# Engineering a minibinder against a streptococcal PRD domain-containing protein

The target is a PRD domain-containing protein from Streptococcus, modelled with this sequence: MTQIVVCISEIVRLHFACDLEQDSFSFTRFITHLRYLAQRIVSGVSGGKNDAFLYEQAKTNYPKYFICTQKIVTYIKSSYAFELSLDEQVYLTIHIQRFRDNIDK

The starting design is an 82-residue minibinder: NKPMTSSDADRILNAFADYIEAARLGDIDALEKLLRALERAERIYKAEGNKDALRLVRIVIREVKDAIKRIRAERRRRRRRR

Folding the sequences together gives this model.
Amino acid sequence: MTQIVVCISEIVRLHFACDLEQDSFSFTRFITHLRYLAQRIVSGVSGGKNDAFLYEQAKTNYPKYFICTQKIVTYIKSSYAFELSLDEQVYLTIHIQRFRDNIDK
Amino acid sequence: NKPMTSSDADRILNAFADYIEAARLGDIDALEKLLRALERAERIYKAEGNKDALRLVRIVIREVKDAIKRIRAERRRRRRRR
């Protein structure tokens, strides 16, 4: 469980070549969600909806953050044989964008 | 017929993220507040003829409504089991 959170956080850190802001409100919310997601992955409990239009809009609107999300998708599939829902991929993309933009403030 | 801007998409996608968090927390008050804001946006996009934004916001509205229903049903079951 902790391994999944650490690895996802490392994927984000390496993708943007930056230190994550550990004490920001946006980072704390992201980590809290990752702990929730990790429990679902370990339990094999699929969740979320798979709306293609929503997913394509997130991809189009946030392309560089979406690429980071795809690295996370690949890691989770290869390490745990777990398919992240499209809704979860949209959520991850938006939250990576949120705290990455807060770093630049 | 008005095209969806990146600003329209950004607002709707951020509302989606807020929905996921509120639903995880079981926060019906936050979900209902979000639903009212989304329904206001829906009316504006409909009047503007912004078909893609209208389609996108309606997807999020449906998910928020479904989440409210699920959380209320779970609370009713827990009360009956006491």

The site is mostly helical. Target residues F53, L54, A58, Y62, V90, Y91 and I94 offer nonpolar surface, while R29, K49 and R98 supply positive charge and D51 and D87 negative charge. Helix 1 of the binder lays L13, F16, A17 and I20 against the nonpolar surface, and helix 3 covers the region around target F53 and K49.

All structures and binding outcomes here come from computed models of the complex and its interface, not from measurement. Each step makes changes to the template, the best binder design so far.

1. Engineered into the template, F16R+E21S is predicted to loosen binding greatly. In helix 1, binder F16 rests on target L54, D87 and V90, and binder E21 forms a salt bridge with target R29. The variant has no reliable pose, plausibly because it puts a charge on a largely nonpolar patch while giving up an ion pair.

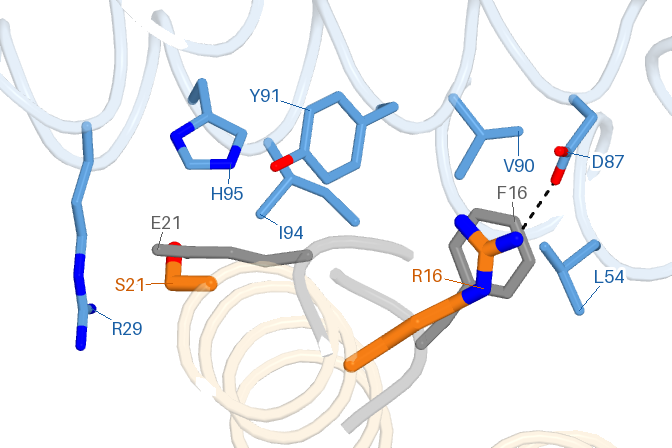
F16R+E21S is shown near target R29, L54, D87 and V90, with old side chains in gray, new ones in orange and target residues in blue. Dashes in these pictures mark polar contacts in a single prediction; the text goes by what most predictions agree on, which may be fewer bonds.

2. Next to the template, the N14F+D18M+D52N+L56F variant is expected to bind far worse. Binder N14 and D18 hold target R98 through hydrogen bonds and a salt bridge, which nonpolar side chains cannot supply. The other two changes alter helix 3 where it meets target F53. The model cannot place this variant with confidence, so the cause is uncertain.

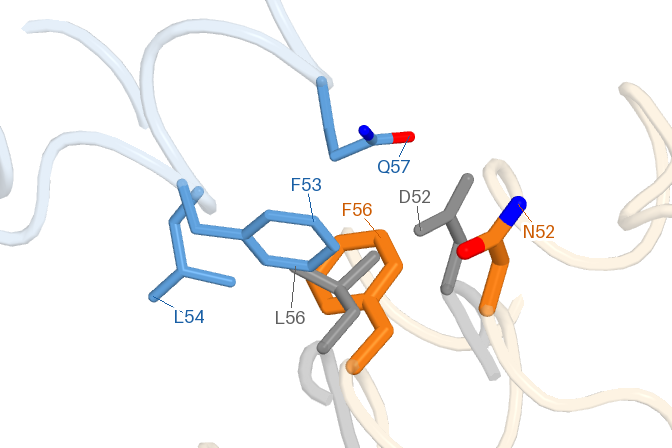
L56F and D52N are shown beside target F53, L54 and Q57.

3. Introduced into the template, F16Y+L56S produces a large predicted loss in binding. Binder Y16 keeps the partners of the phenylalanine, but binder S56 touches only target F53, where leucine also reaches L54 and Q57. Although binder I59 now meets target L54, the shorter side chain probably leaves thinner packing. The tyrosine hydroxyl may also carry a cost.

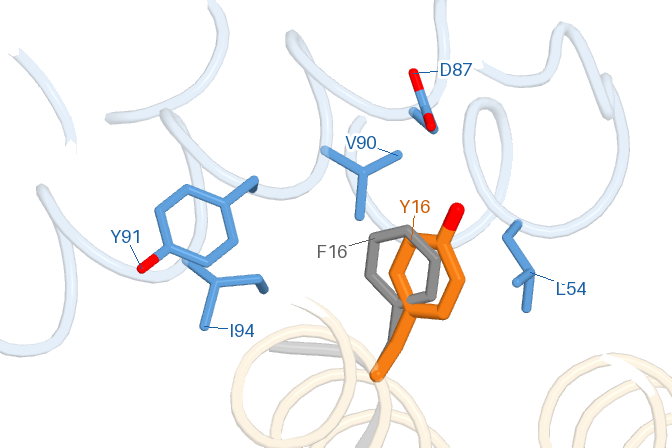
F16Y is shown among target L54, D87, V90 and Y91.

4. In the model, D52E+R55I loosens binding sharply. Both original residues lie in helix 3 against target F53, and no dependable pose emerges for their replacements. Exchanging the long, flexible arginine for a branched isoleucine may spoil the fit to that ring, but the contacts do not explain so large an effect.

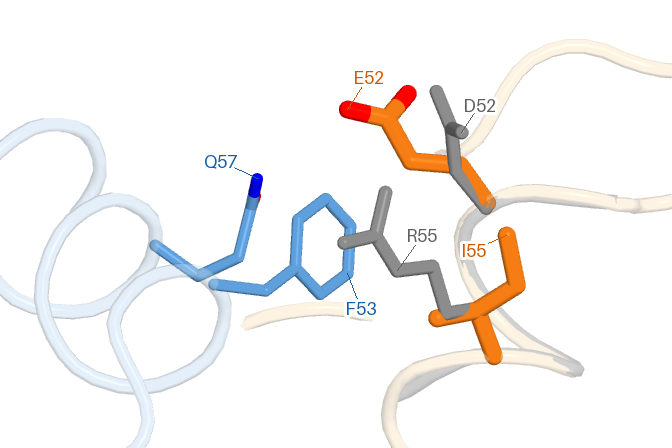
R55I and D52E are laid onto the template's pose beside target F53 and Q57.

5. Compared with the template, F16Y+A17L+R55I+D66E is predicted to bind far worse. Binder I55 still touches target F53, and binder E66 retains the salt bridge to target K49. In helix 1, Y16 loses target D87, while L17 adds target H95 and R98 to Y91 and I94. More contact need not mean a better fit, and leucine may crowd a space suited to alanine.

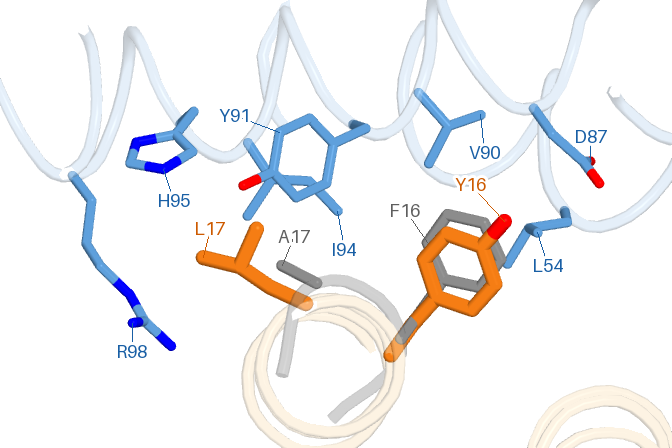
F16Y and A17L are shown with target L54, V90, Y91, I94, H95 and R98.

6. F16G+D66E produces a large loss in computed binding, and the pose becomes uncertain. Glycine removes the ring that covers target L54 and V90, and it also tends to destabilize helices. This seems a likelier cause than lengthening the acid that pairs with target K49, although the two changes are not separated.

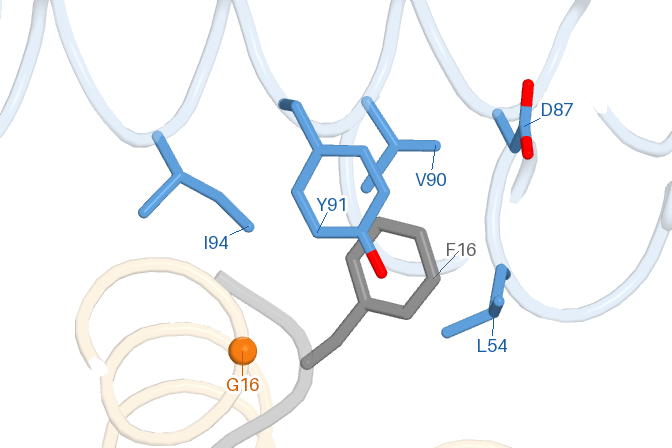
F16G is shown facing target L54, D87, V90 and Y91.

7. Built into the template, L13Q+D18L+R24A+D66Q is expected to weaken binding severely. Binder L13, nestled among target A58, N61, Y62 and I94, turns polar. The acids paired with target R98 and K49 disappear, as does the arginine lying on target Y36. Losing several supports at once may be why no convincing complex is found.

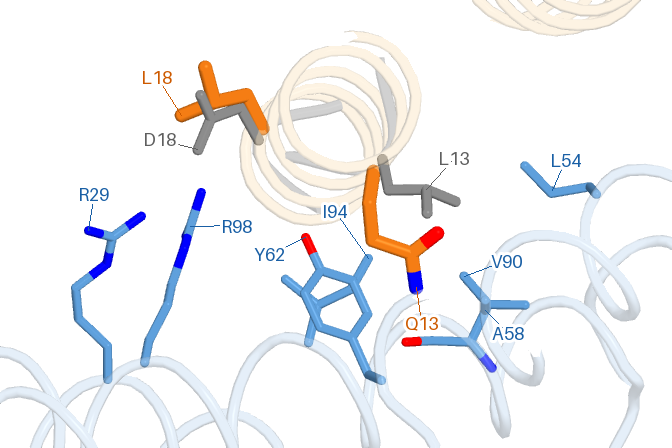
L13Q and D18L are laid onto the template's pose near target A58, Y62, I94 and R98.

8. Next to the template, L13S+E21R+L56M+E63K binds far worse in the prediction, with no settled pose. Serine offers little of the nonpolar bulk of binder L13, and arginine at binder position 21 would face target R29 with a like charge. Either could outweigh any benefit of removing binder E63 from beside target D87. The effect of methionine near target F53 is unknown.

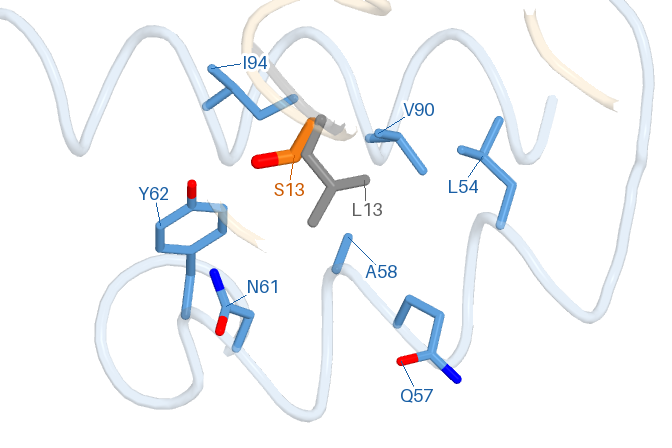
L13S is laid onto the template's pose among target A58, N61, Y62 and I94.

9. Introduced into the template, E21D+L25E produces a predicted gain in binding. Binder D21 keeps the salt bridge to target R29 and adds hydrogen bonds to target Y91 and H95, suggesting that the shorter acid places its carboxylate better. Binder position 25 makes no steady contact before or after. Elsewhere in helix 1, L13 gains target Q57 and R24 gains target H33. Both changes are carried forward.

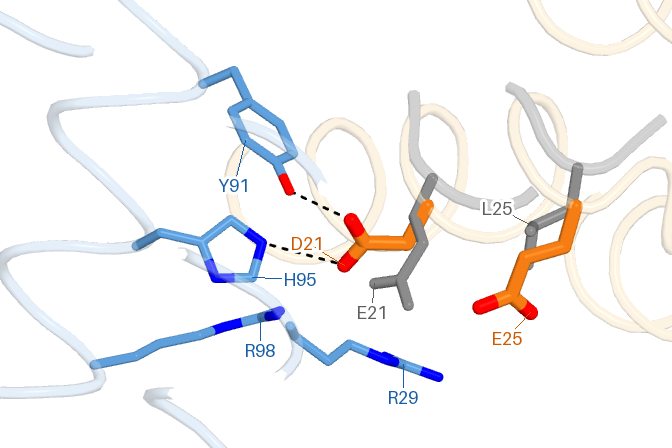
E21D and L25E are shown with target R29, Y91, H95 and R98.

10. Engineered into this template, D10A+F16Y+D21H+D66M is predicted to loosen binding greatly. Binder H21 still touches target R29 but lacks the salt bridge and hydrogen bonds of aspartate. Binder A10 gives up a hydrogen bond to target Y62, and binder Y16 loses target D87 and Y91. Target K49 trades its salt bridge with binder D66 for one with binder E63, apparently too little compensation.

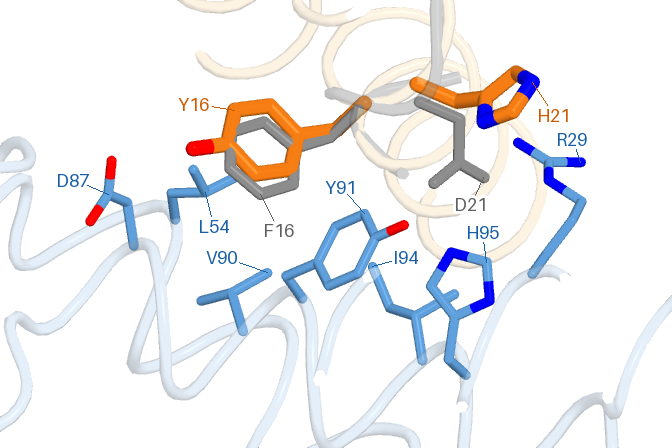
F16Y and D21H are shown with target R29, L54, V90, Y91 and H95.

11. Beside the template, the D10F+L13F+N14Q+L56N variant is expected to bind much worse. Two bulky rings arrive on helix 1 where it meets target Y62, and a polar amide replaces the leucine on target F53 and L54. Binder N14, bonded to target Y62 and R98, is lengthened. Crowding and lost packing are plausible, but there is no trustworthy pose to confirm either.

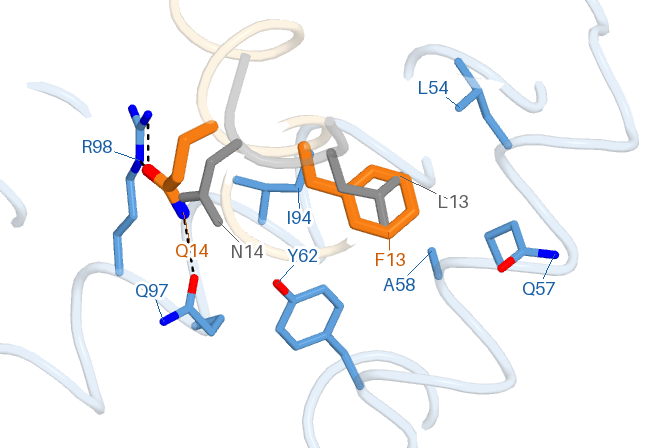
L13F and N14Q are shown near target A58, Y62, Q97 and R98.

12. N14Q+R24E produces a gain in modelled binding. The longer binder Q14 keeps hydrogen bonds to target Y62 and R98 and also reaches Q97. Binder E24 retains target H33 and Y36 and forms a salt bridge with target R29, as binder E25 now does too. Replacing a positive charge with a negative one probably suits that arginine. Binder L13 loses target I94, but both changes join the template.

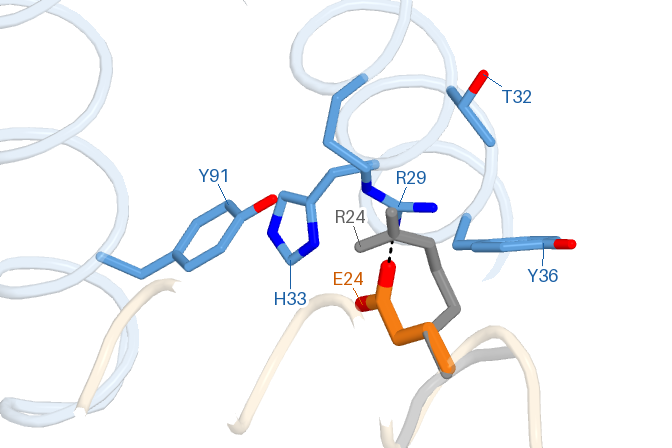
R24E is shown beside target R29, H33 and Y36.

13. Placed in the template, L13F+F16N+I20M+E63D is predicted to loosen binding. Binder F13 spreads onto target L54, V90 and I94, binder M20 adds target D87, and binder D63 pairs with target K49. However, binder N16 only grazes the patch that phenylalanine fills, Q14 loses its bonds to target Y62 and Q97, and E24 loses its bridge to target R29. These losses appear to dominate.

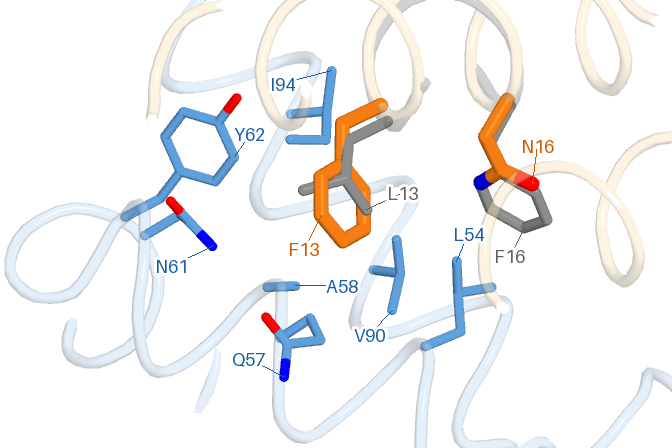
L13F and F16N are shown against target L54, A58, Y62, V90 and I94.

14. Next to the template, D10I+D18N+I20M+E63R is predicted to bind better. In helix 3, R63 replaces a like-charge approach to target D87 with a salt bridge, though it sits near the positive target K49. Binder I10 trades a hydrogen bond for packing against target N61 and Y62, and binder M20 stays on target Y91. Target R98 now hydrogen-bonds to binder N18 and pairs with binder D21. The charge reversal is an attractive explanation but is not isolated, and all four changes are carried forward.

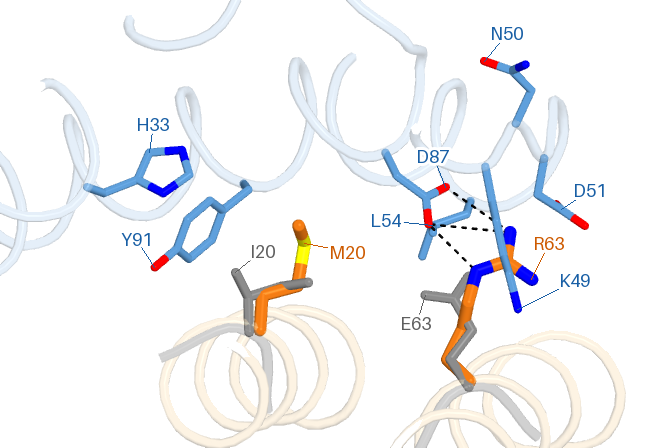
E63R and I20M are shown with target K49, D87 and Y91.

15. Introduced into the template, L13M+N18Y+M20N+I59K produces a large predicted loss in binding. Binder M13 gains target I94, and binder K59 forms a salt bridge with target D51. Against this, binder Y18 loses the hydrogen bond to target R98, and binder N20 offers target Y91 a smaller, polar surface. These may contribute, though the contacts only partly explain the drop.

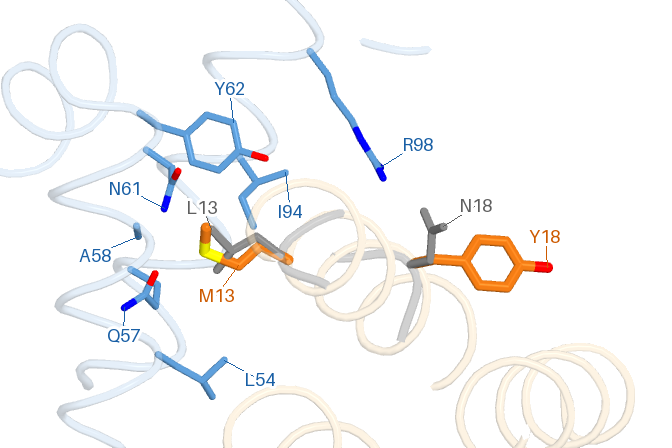
L13M and N18Y are shown near target A58, Y62, I94 and R98.

16. In the model, M4I+Q14D loosens binding. Binder D14 gains a salt bridge to target R98 but no longer bonds to target Y62 or Q97. In the binder's loop, I4 scarcely reaches target Q57, while binder S6 picks up a hydrogen bond to target N61. The reach of the original side chains may matter more than the added charge.

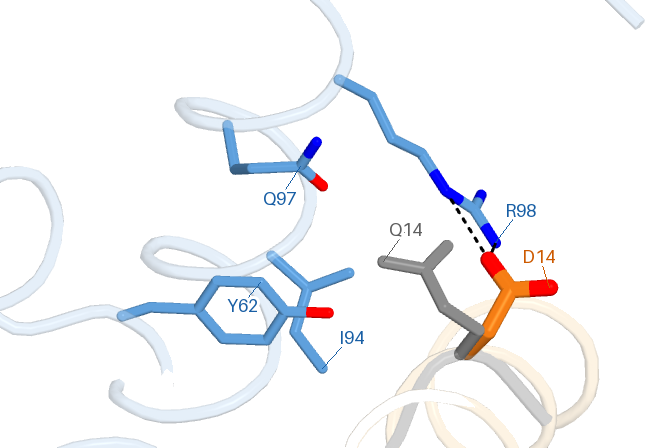
Q14D is shown with target Y62, I94, Q97 and R98.

17. Compared with the template, the M20E+E25P variant is expected to bind about equally well. Binder E20 still lies on target Y91, although its charge approaches target D87, and binder P25 gives up the bridge to target R29. That bridge may be dispensable because binder D21 and E24 serve the same arginine. Neither change is kept.

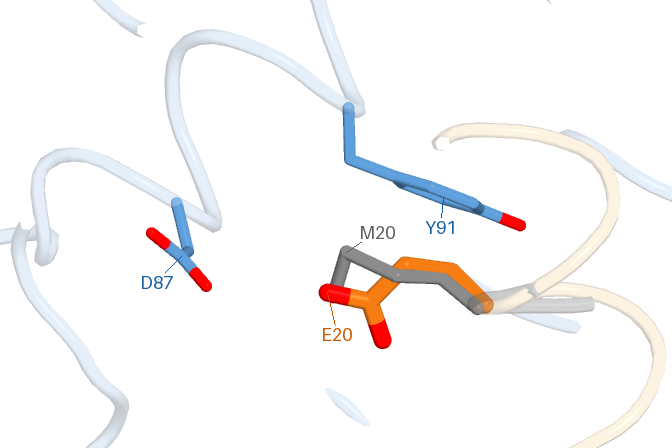
M20E is shown beside target D87 and Y91.

18. M4Q+L56V produces a loss in computed binding. Binder Q4 lacks the steady contact that methionine makes with target Q57. Binder V56 keeps target F53 and Q57 but falls short of L54. Reduced packing at either position could account for the result.

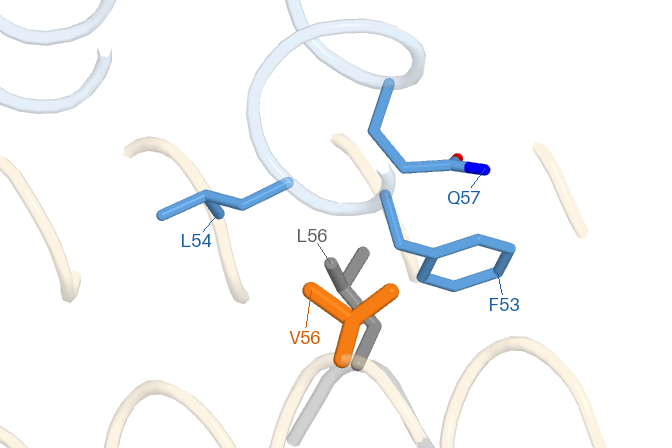
L56V is shown against target F53, L54 and Q57.

The best design is the template from step 14, which carries D10I+N14Q+D18N+I20M+E21D+R24E+L25E+E63R and is predicted to bind far better than the starting design. Its sequence is: NKPMTSSDAIRILQAFANYMDAAEEGDIDALEKLLRALERAERIYKAEGNKDALRLVRIVIRRVKDAIKRIRAERRRRRRRR

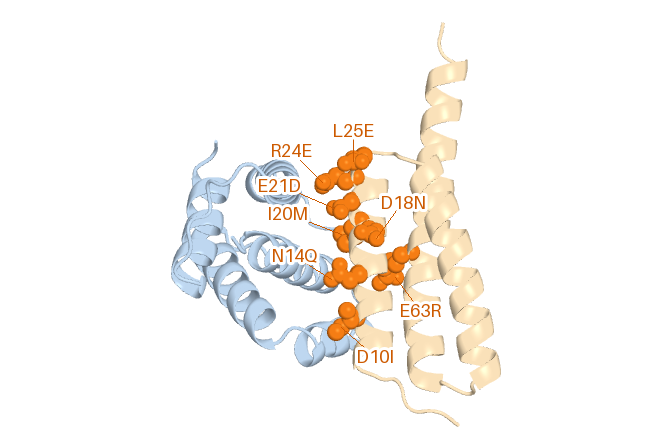
The final complex is shown with the target in pale blue, the binder in pale orange and the side chains that differ from the start as orange spheres.

Against this target, the predictions favor a closely fitted nonpolar core. They keep binder L13 on target A58 and Y62, F16 on target L54, V90 and Y91, a small A17 against target Y91 and I94, and L56 on target F53 and L54. Binder M4, I10 and M20 extend this packing, with some latitude at position 20.

Around the core, they favor polar side chains matched in length and charge. Binder D21 and E24 face target R29, with the short aspartate also bonding to target Y91 and H95. Binder Q14 spans target Y62, Q97 and R98, and binder N18 gives that arginine another partner. On helix 3, R63 pairs with target D87 and D66 with target K49.

The predictions disfavor stripping the partners of target R29 and R98, and every variant that replaces binder L13, F16 or L56 fares worse, even when the replacement is similar or a new salt bridge appears elsewhere. Because every step combines changes, these preferences are inferences from groups of residues.